# A nanobody against a Corynebacterium DUF1707 SHOCT-like protein

The starting design was a 126-residue nanobody (VHH), and the model could not seat it on the target with any certainty. The target was a DUF1707 SHOCT-like domain-containing protein from Corynebacterium, possibly a single domain of it.

Target sequence: MDDHLRLSDNERISAMSALATHFTEGRLDTSEFDERTLAASQAKTRGDLRPLFDDLPGQLPAALDGARR

Starting nanobody: QVQLVESGGGLVQAGGSLRLSCAASGNIYKSYLLGWYRQTPGSQRELVATIASFANDDAGNTNYVDSVKGRFTISGDNAKNTVYLQMSSLKPEDTAVYYCNLGQVASGGPSAESYWGQGTQVTVSS

Folding the sequences together gives this model.
Amino acid sequence: MDDHLRLSDNERISAMSALATHFTEGRLDTSEFDERTLAASQAKTRGDLRPLFDDLPGQLPAALDGARR
Amino acid sequence: QVQLVESGGGLVQAGGSLRLSCAASGNIYKSYLLGWYRQTPGSQRELVATIASFANDDAGNTNYVDSVKGRFTISGDNAKNTVYLQMSSLKPEDTAVYYCNLGQVASGGPSAESYWGQGTQVTVSS
């Protein structure tokens, strides 16, 4: 269970970059993109990030890559 | 605490090129995501391209919307706190006001900082 693990600054930015990819692929509208990137920038733990990607396929940020155990 | 100033817009014929600059001043963190967006009257703002900068990483990850892939290149110069959008093979549908946005992460904190520039007009004539 890794959801309590703290994020690095790079992991937060990587999550925002992953959201940008989903936005460019049309999976998020502008309002959703703005809201989720703000939440990703404020995330402290892997558990804070996970809900932002639950409904998105494909590219996950590195912090979530090994999260299933 | 950050100001963004876009420049480099203008009128250009289809097939032409422009280079937009987004110059940032103020307290710029090492970890950030900078995006170029564009907007036409009556429409929502569209993301065009992003570049991510990571602490201890000289190369940023870039992403592009499909309509500009192969024609636009986003790049950064961290020493100058400036991000560029090189636009080539311009089409009339690229006509828009282009904005840059900086999202940066305060180290160890929940603080989100997001800043927008004033915009620069790009007009591509057929």

Structures and outcomes alike came from computational prediction, and nothing was measured in an assay. Residues are numbered sequentially along each chain, not by an antibody scheme. All changes were in the binder. Each design was built on and compared with the parent, the leading design at that point, and replaced it only if predicted to be better.

## CDR2 and CDR3 against the target's helices

F54L/A112L was a predicted improvement on the starting design. The nanobody now had a defined position, with Leu54 in CDR2 resting against the target's Asn10 and Ile13, and Leu112 in CDR3 against its Leu38 and Ser41. Leucine offers more nonpolar surface than alanine and more flexibility than phenylalanine, either of which could have helped. The pair became the parent.

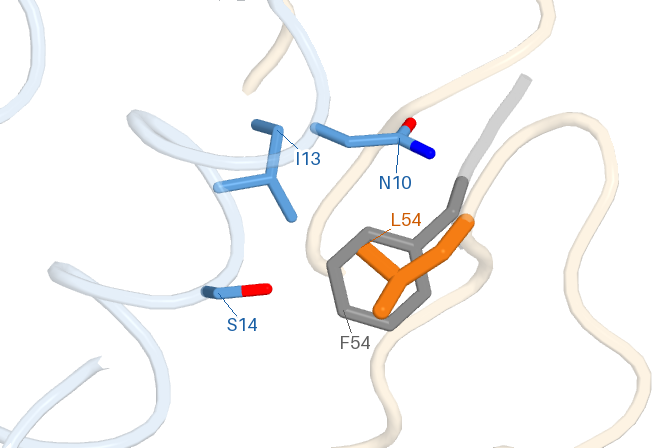
F54L beside the target's Asn10, Ile13 and Ser14, with the old side chain gray, the new one orange and target residues blue. Each close-up shows one of several predicted models, with close polar atoms joined by dashes; the text goes by what most predictions agree on, which may be fewer bonds.

A55D/G103W was modelled as likely far tighter than the parent. In CDR3, Gly103 had only grazed the target's Ile13, whereas Trp103 lay against its Met16, Thr37 and Ser41, plausibly covering surface that glycine left bare. In CDR2, Asp55 hydrogen-bonded to the target's Asn10, which Ala55 had reached through its backbone.

CDR3 also shifted. Val105 moved from the target's Ser41 to Asp9, and Pro110 left the target's Gln42 for a backbone hydrogen bond to Arg12. Framework Asn61 gained a hydrogen bond to the target's Ser17. The tryptophan was the more obvious explanation, though it was not isolated, and both changes were carried forward.

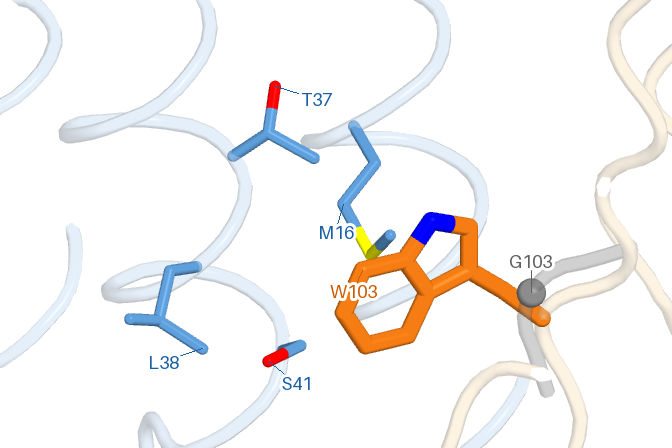
G103W with the target's Met16, Thr37, Leu38 and Ser41.

With Y32N/V105S, predicted affinity rose above the parent's. Val105 had held a nonpolar side chain against the target's Asp9, and Ser105 gave that carboxylate a hydrogen bond instead. The binder's Leu112 also gained contact with Asp9. Position 32 in CDR1 only brushed the target's Ile13 before and after, so the better chemical match at 105 seemed the likelier cause. This design became the parent.

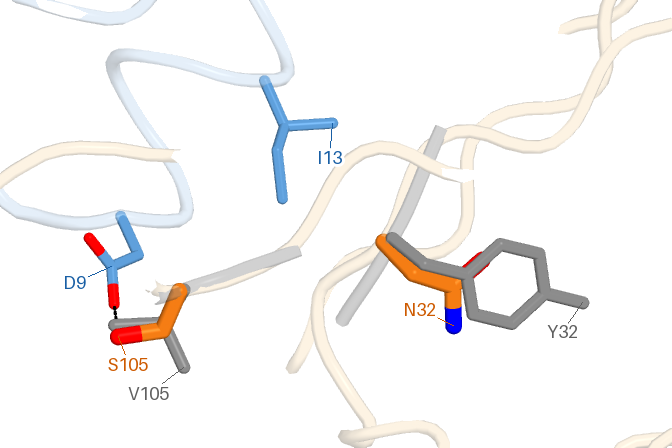
V105S and Y32N with the target's Asp9 and Ile13.

## CDR3 between the target's Asp9 and Ser41

If S105N/L112V were made, the model expected the nanobody to bind worse. Asn105 kept the hydrogen bond to the target's Asp9 and added some packing there. Leu112 had spanned the target's Asp9, Arg12, Ile13, Met16 and Ser41, with a backbone-to-backbone hydrogen bond to Ser41. The shorter Val112 kept all of this except the reach to Asp9. The binder's Ser31 and Leu33 picked up the target's Asp9 and Ile13 respectively, but the pair was dropped. A less complete fit at 112 was a reasonable suspect.

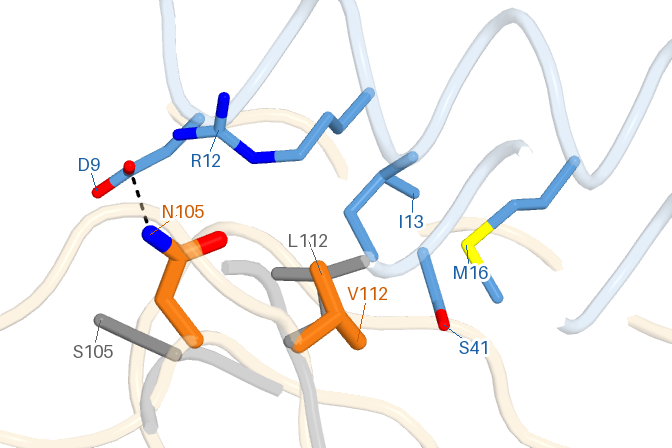
L112V and S105N with the target's Asp9, Arg12, Ile13, Met16 and Ser41.

N32Y/S111G brought no real change in predicted binding, and the parent stayed. The restored Tyr32 was as marginal to the target's Ile13 as asparagine had been. Gly111, like serine, only skimmed the target's Asp9, Arg12 and Ser41, and it no longer reached Gln42. The backbone bond from the binder's Pro110 to the target's Arg12 disappeared at no apparent cost. Tolerance of Tyr32 supported the idea that V105S had driven the earlier gain.

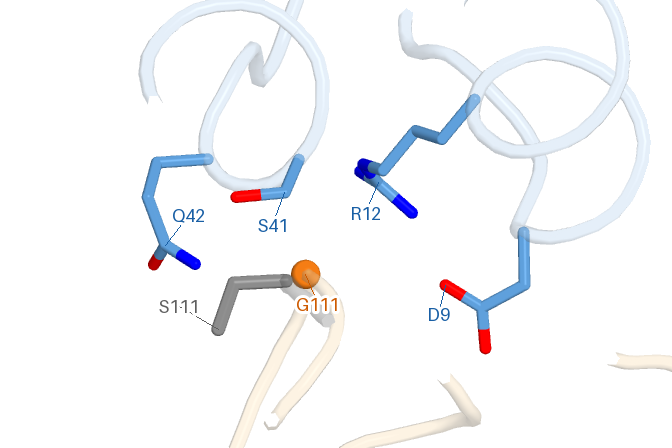
S111G with the target's Asp9, Arg12, Ser41 and Gln42.

## CDR1 and CDR2 around the target's Ile13

L33P/L54W was modelled as likely far looser than the parent and was discarded. Leu33 in CDR1 had rested on the target's Met16, and Leu54 on its Asn10 and Ile13, but the new design had no reliable placement. Proline removes a backbone NH and may have distorted the end of CDR1, while tryptophan may have been too large at 54. The two effects could not be separated.

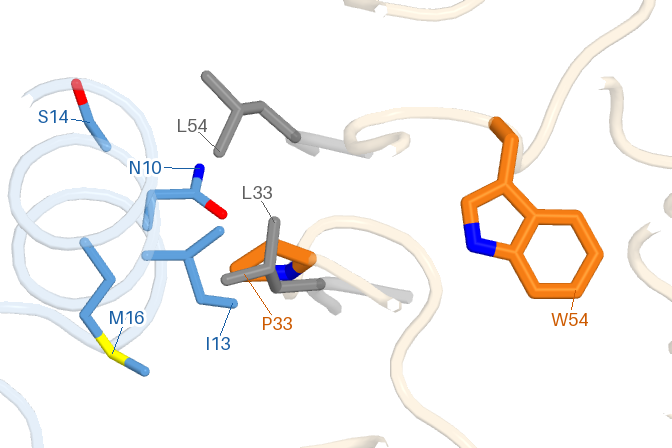
L33P and L54W laid onto the parent's pose, with the target's Asn10, Ile13, Ser14 and Met16.

With N32Y/A52S, predicted affinity sank below the parent's, and neither change was kept. Position 32 still just grazed the target's Ile13, and Ser52 in CDR2 grazed its Ile13 and Ser17 as alanine had. The contacts did not explain the loss. Because Tyr32 had been tolerated before, suspicion leaned toward Ser52.

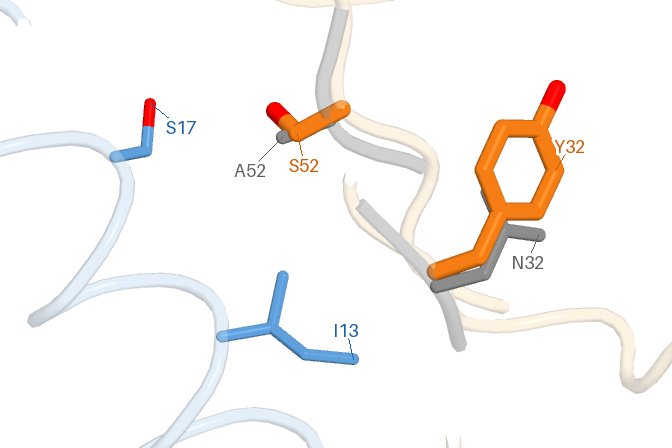
A52S and N32Y with the target's Ile13 and Ser17.

If L54F/D55P were made, the nanobody was expected to bind about equally well, so the parent was retained. Phe54 covered the target's Asn10 and Ile13 as leucine had and extended to Ser14. In this parent Asp55 bonded to the target's Asn10 through its backbone, and Pro55 kept only a faint contact. Unless the changes offset each other, neither leucine at 54 nor aspartate at 55 was essential.

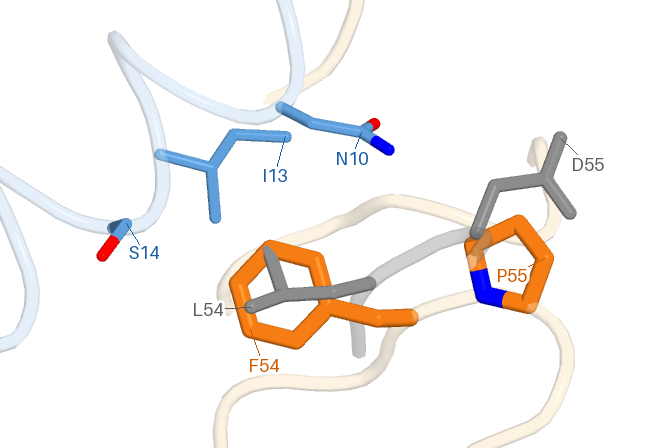
L54F and D55P with the target's Asn10, Ile13 and Ser14.

## The loops around the target's Asp9, Asn10 and Arg12

S105L/L112F was a large predicted regression and was set aside. Leu105 could not replace serine's hydrogen bond and hardly met the target's Asp9 and Arg12. Phe112 kept the backbone bond to the target's Ser41 and most of leucine's contacts, but lost Met16. Framework Asn61 lost its bond to the target's Ser17, and new contacts from the binder's Ser31 to Asp9 and Trp103 to Leu38 did not compensate. The missing donor and a rigid ring that fitted less well could both have contributed.

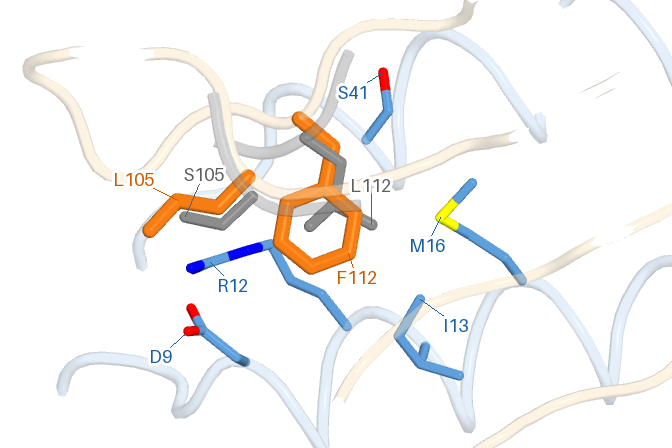
L112F and S105L with the target's Asp9, Arg12, Ile13, Met16 and Ser41.

S31T/S111M was modelled as likely on par with the parent and was not adopted. In CDR1, Thr31 traded serine's hydrogen bond to the target's Asn10 for packing against Asn10 and Ile13, and the binder's Leu33 also reached Ile13. Met111 stayed as loosely associated with the target's Asp9, Arg12, Ser41 and Gln42 as serine. With glycine and methionine both tolerated, the side chain at 111 appeared to matter little.

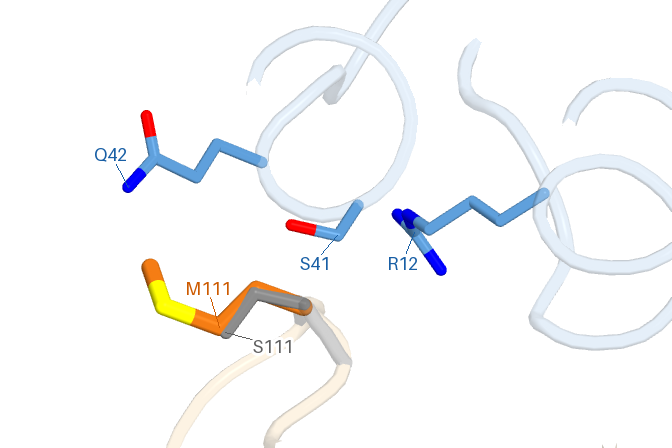
S111M with the target's Arg12, Ser41 and Gln42.

With D55N/S105F, predicted affinity fell far below the parent's, and the pair was dropped. The model no longer settled on a placement, so neither position 55's bond to the target's Asn10 nor position 105's bond to its Asp9 could be traced. Position 55 had accepted even proline, which made Phe105 the stronger suspect: it would bring a large ring with no hydroxyl or amide up to a carboxylate.

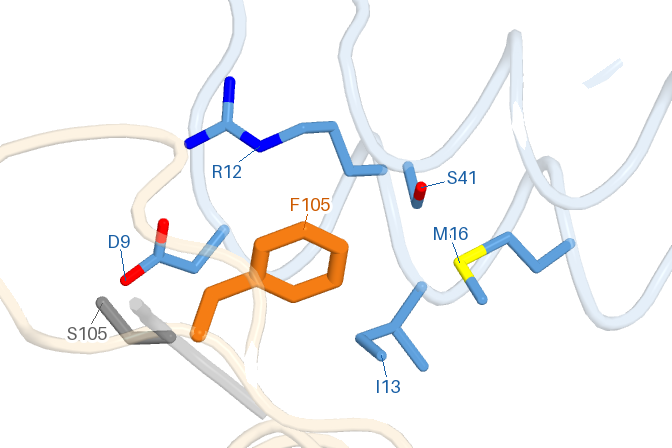
S105F with the target's Asp9, Arg12, Ile13, Met16 and Ser41.

If T50M/S105N were made, the model expected essentially equal binding, and the parent stayed. Met50 in CDR2 skimmed the target's Ala20 as threonine had, and also Phe33. Asn105 again hydrogen-bonded to and leaned on the target's Asp9. Elsewhere, the binder's Asn63 gained a bond to the backbone of the target's Thr21 and Trp103 reached Leu38, while Leu112 lost Ile13. Asparagine thus looked acceptable at 105, pointing to Val112 as the problem in S105N/L112V.

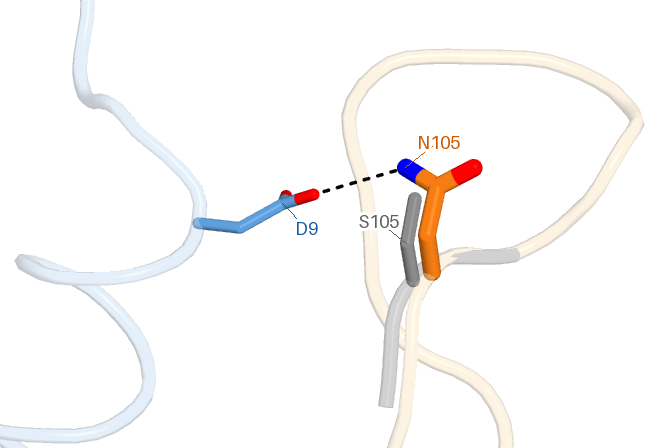
S105N with the target's Asp9.

L33I/P110N left predicted binding about where it was and was not carried forward. Ile33 kept leucine's contact with the target's Met16 and added Ile13 and Ser17. Asn110 kept the backbone bond to the target's Arg12, added side-chain bonds to Arg6 and Arg12, and met Lys44 through both packing and a backbone bond. The richer network brought no net gain, perhaps because bonds to flexible, exposed side chains largely replace bonds to water.

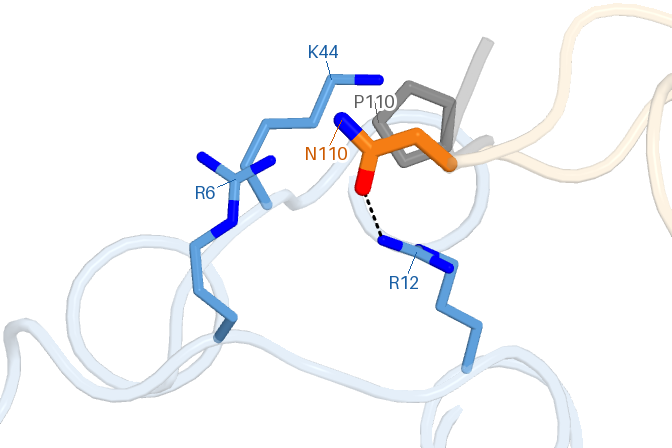
P110N with the target's Arg6, Arg12 and Lys44.

## CDR1 and its neighbours across the interface

L33G/S53D was modelled as likely far looser than the parent and was discarded. Gly33 gave up the target's Met16 and only brushed Ile13. In CDR2, Ser53 had grazed that isoleucine, while Asp53 made no consistent contact. The losses spread: the binder's Leu54 left the target's Asn10, and both Asn61 and Asn63 lost their bonds to the target's Ser17. Removing leucine may have left a gap, or the new charge may have displaced CDR2.

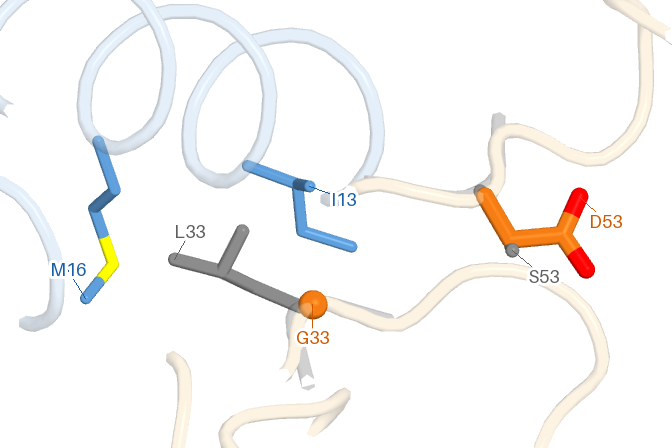
L33G and S53D with the target's Ile13 and Met16.

With S31G/P110A, predicted affinity stayed level, and the parent was kept. Gly31 lost the hydrogen bond to the target's Asn10 and lay only lightly against Asn10 and Ile13. Ala110 preserved the backbone bond to the target's Arg12 and added one to Lys44. Serine's bond at 31 again looked dispensable, and position 110 seemed to work through its backbone.

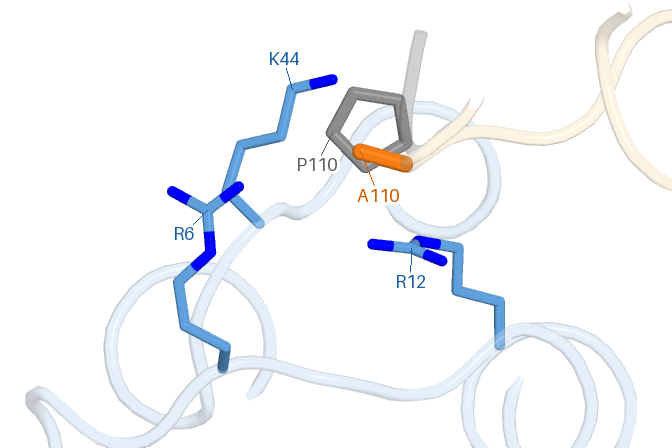
P110A with the target's Arg6, Arg12 and Lys44.

If S31K/L112Y were made, the nanobody was expected to bind far worse, so the pair was dropped. Ser31 had bonded to the target's Asn10 and Leu112 had fitted between its Asp9 and Ser41, but this design had no dependable placement. Tyrosine may have overfilled the space at 112, although the long, charged Lys31 could not be cleared of blame.

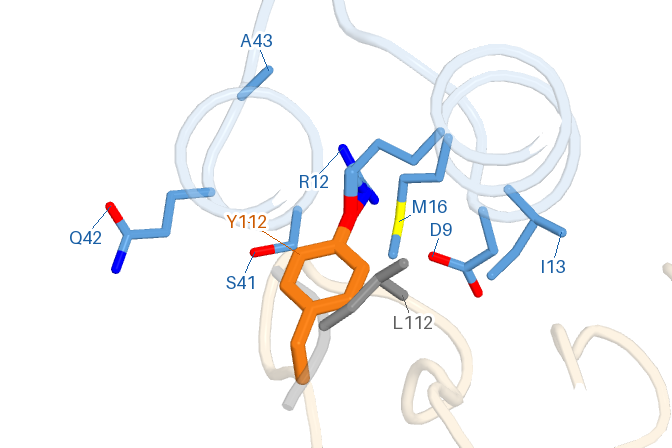
L112Y with the target's Asp9, Arg12, Ile13, Met16, Ser41, Gln42 and Ala43.

L54Y/L112Y was a large predicted regression and was not kept. Tyr54 met the target's Asn10, Ile13 and Ser14, just as the tolerated phenylalanine had. Tyr112, however, touched only the target's Ser41 and Gln42, losing Asp9, Arg12, Ile13, Met16 and the backbone bond to Ser41. The binder's Asn61, Val65 and Pro110 lost their holds on the target's Ser17, Phe23 and Arg12 respectively, while Ser31 gained Asp9 and Trp103 gained Leu38. The pattern suggested that tyrosine could not occupy leucine's site at 112.

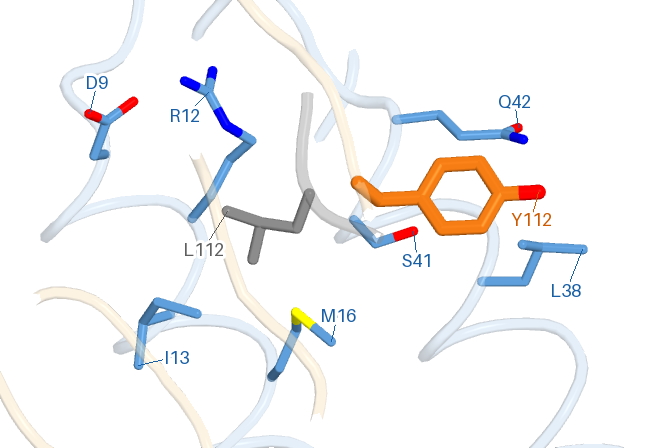
L112Y with the target's Asp9, Arg12, Ile13, Met16, Leu38, Ser41 and Gln42.

S31Y/S105Y was modelled as likely far looser than the parent, which stayed in place. Both hydrogen bonds gave way to packing, with Tyr31 against the target's Asp9 and Asn10 and Tyr105 against its Asp9. The binder's Asn61, Pro110 and Leu112 lost the target's Ser17, Arg12 and Asp9 respectively, despite new contacts from Leu54 to Ser14, Asp55 to Asn10 and Trp103 to Leu38. Two rings crowding the same acidic residue may have shifted the whole binder.

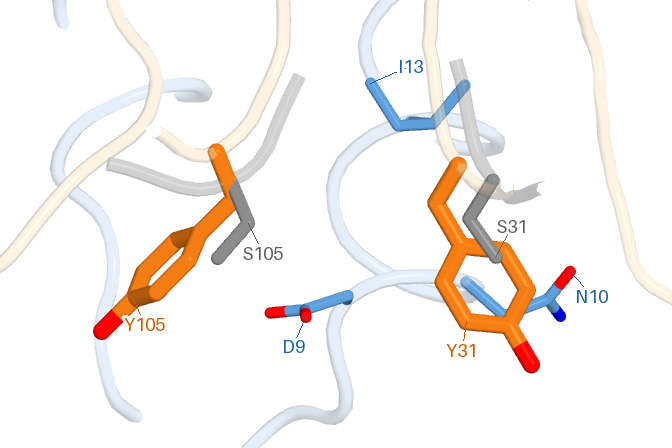
S31Y and S105Y with the target's Asp9, Asn10 and Ile13.

## The whole interface

The best design carried Y32N/F54L/A55D/G103W/V105S/A112L. It had a confidently modelled interface and was predicted to bind far better than the starting design.

Final nanobody: QVQLVESGGGLVQAGGSLRLSCAASGNIYKSNLLGWYRQTPGSQRELVATIASLDNDDAGNTNYVDSVKGRFTISGDNAKNTVYLQMSSLKPEDTAVYYCNLWQSASGGPSLESYWGQGTQVTVSS

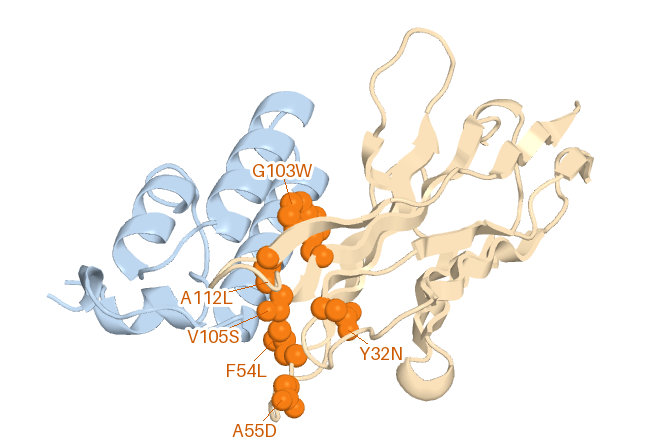
The whole final complex, with the target pale blue, the binder pale orange and side chains that differ from the start as orange spheres.

The predictions favored an interface centred on CDR3, though all changes were tested in pairs. They favored tryptophan at binder position 103 against the target's Met16, Thr37 and Ser41, and leucine at 112 reaching across its Asp9, Arg12, Ile13 and Met16 with a backbone bond to Ser41. At 105 they favored a small hydrogen-bond donor, serine or asparagine, for the target's Asp9.

Around that core, they favored binder leucine or isoleucine at 33 against the target's Met16, and leucine or phenylalanine at 54 against its Asn10 and Ile13. The unaltered framework completed the site: the binder's Asn61 and Asn63 bonded to the target's Ser17, Asn63 also met Ala20 and Thr21, Leu47 lay against Phe23 and Phe33, Val65 against Phe23, and Gln44 against Thr30. Loss of the Asn61 bond recurred in strongly disfavored designs.

Binder positions 32, 50, 55, 110 and 111 accepted substitutions, as did 31 when kept small, and extra contacts there brought no predicted gain. The predictions disfavored designs with valine or an aromatic ring at 112, leucine or an aromatic ring at 105, glycine or proline at 33, or a large residue at 31. Ser52, Asp53, Trp54 and Tyr54 each appeared only once, in a disfavored design, so the evidence against them was weaker.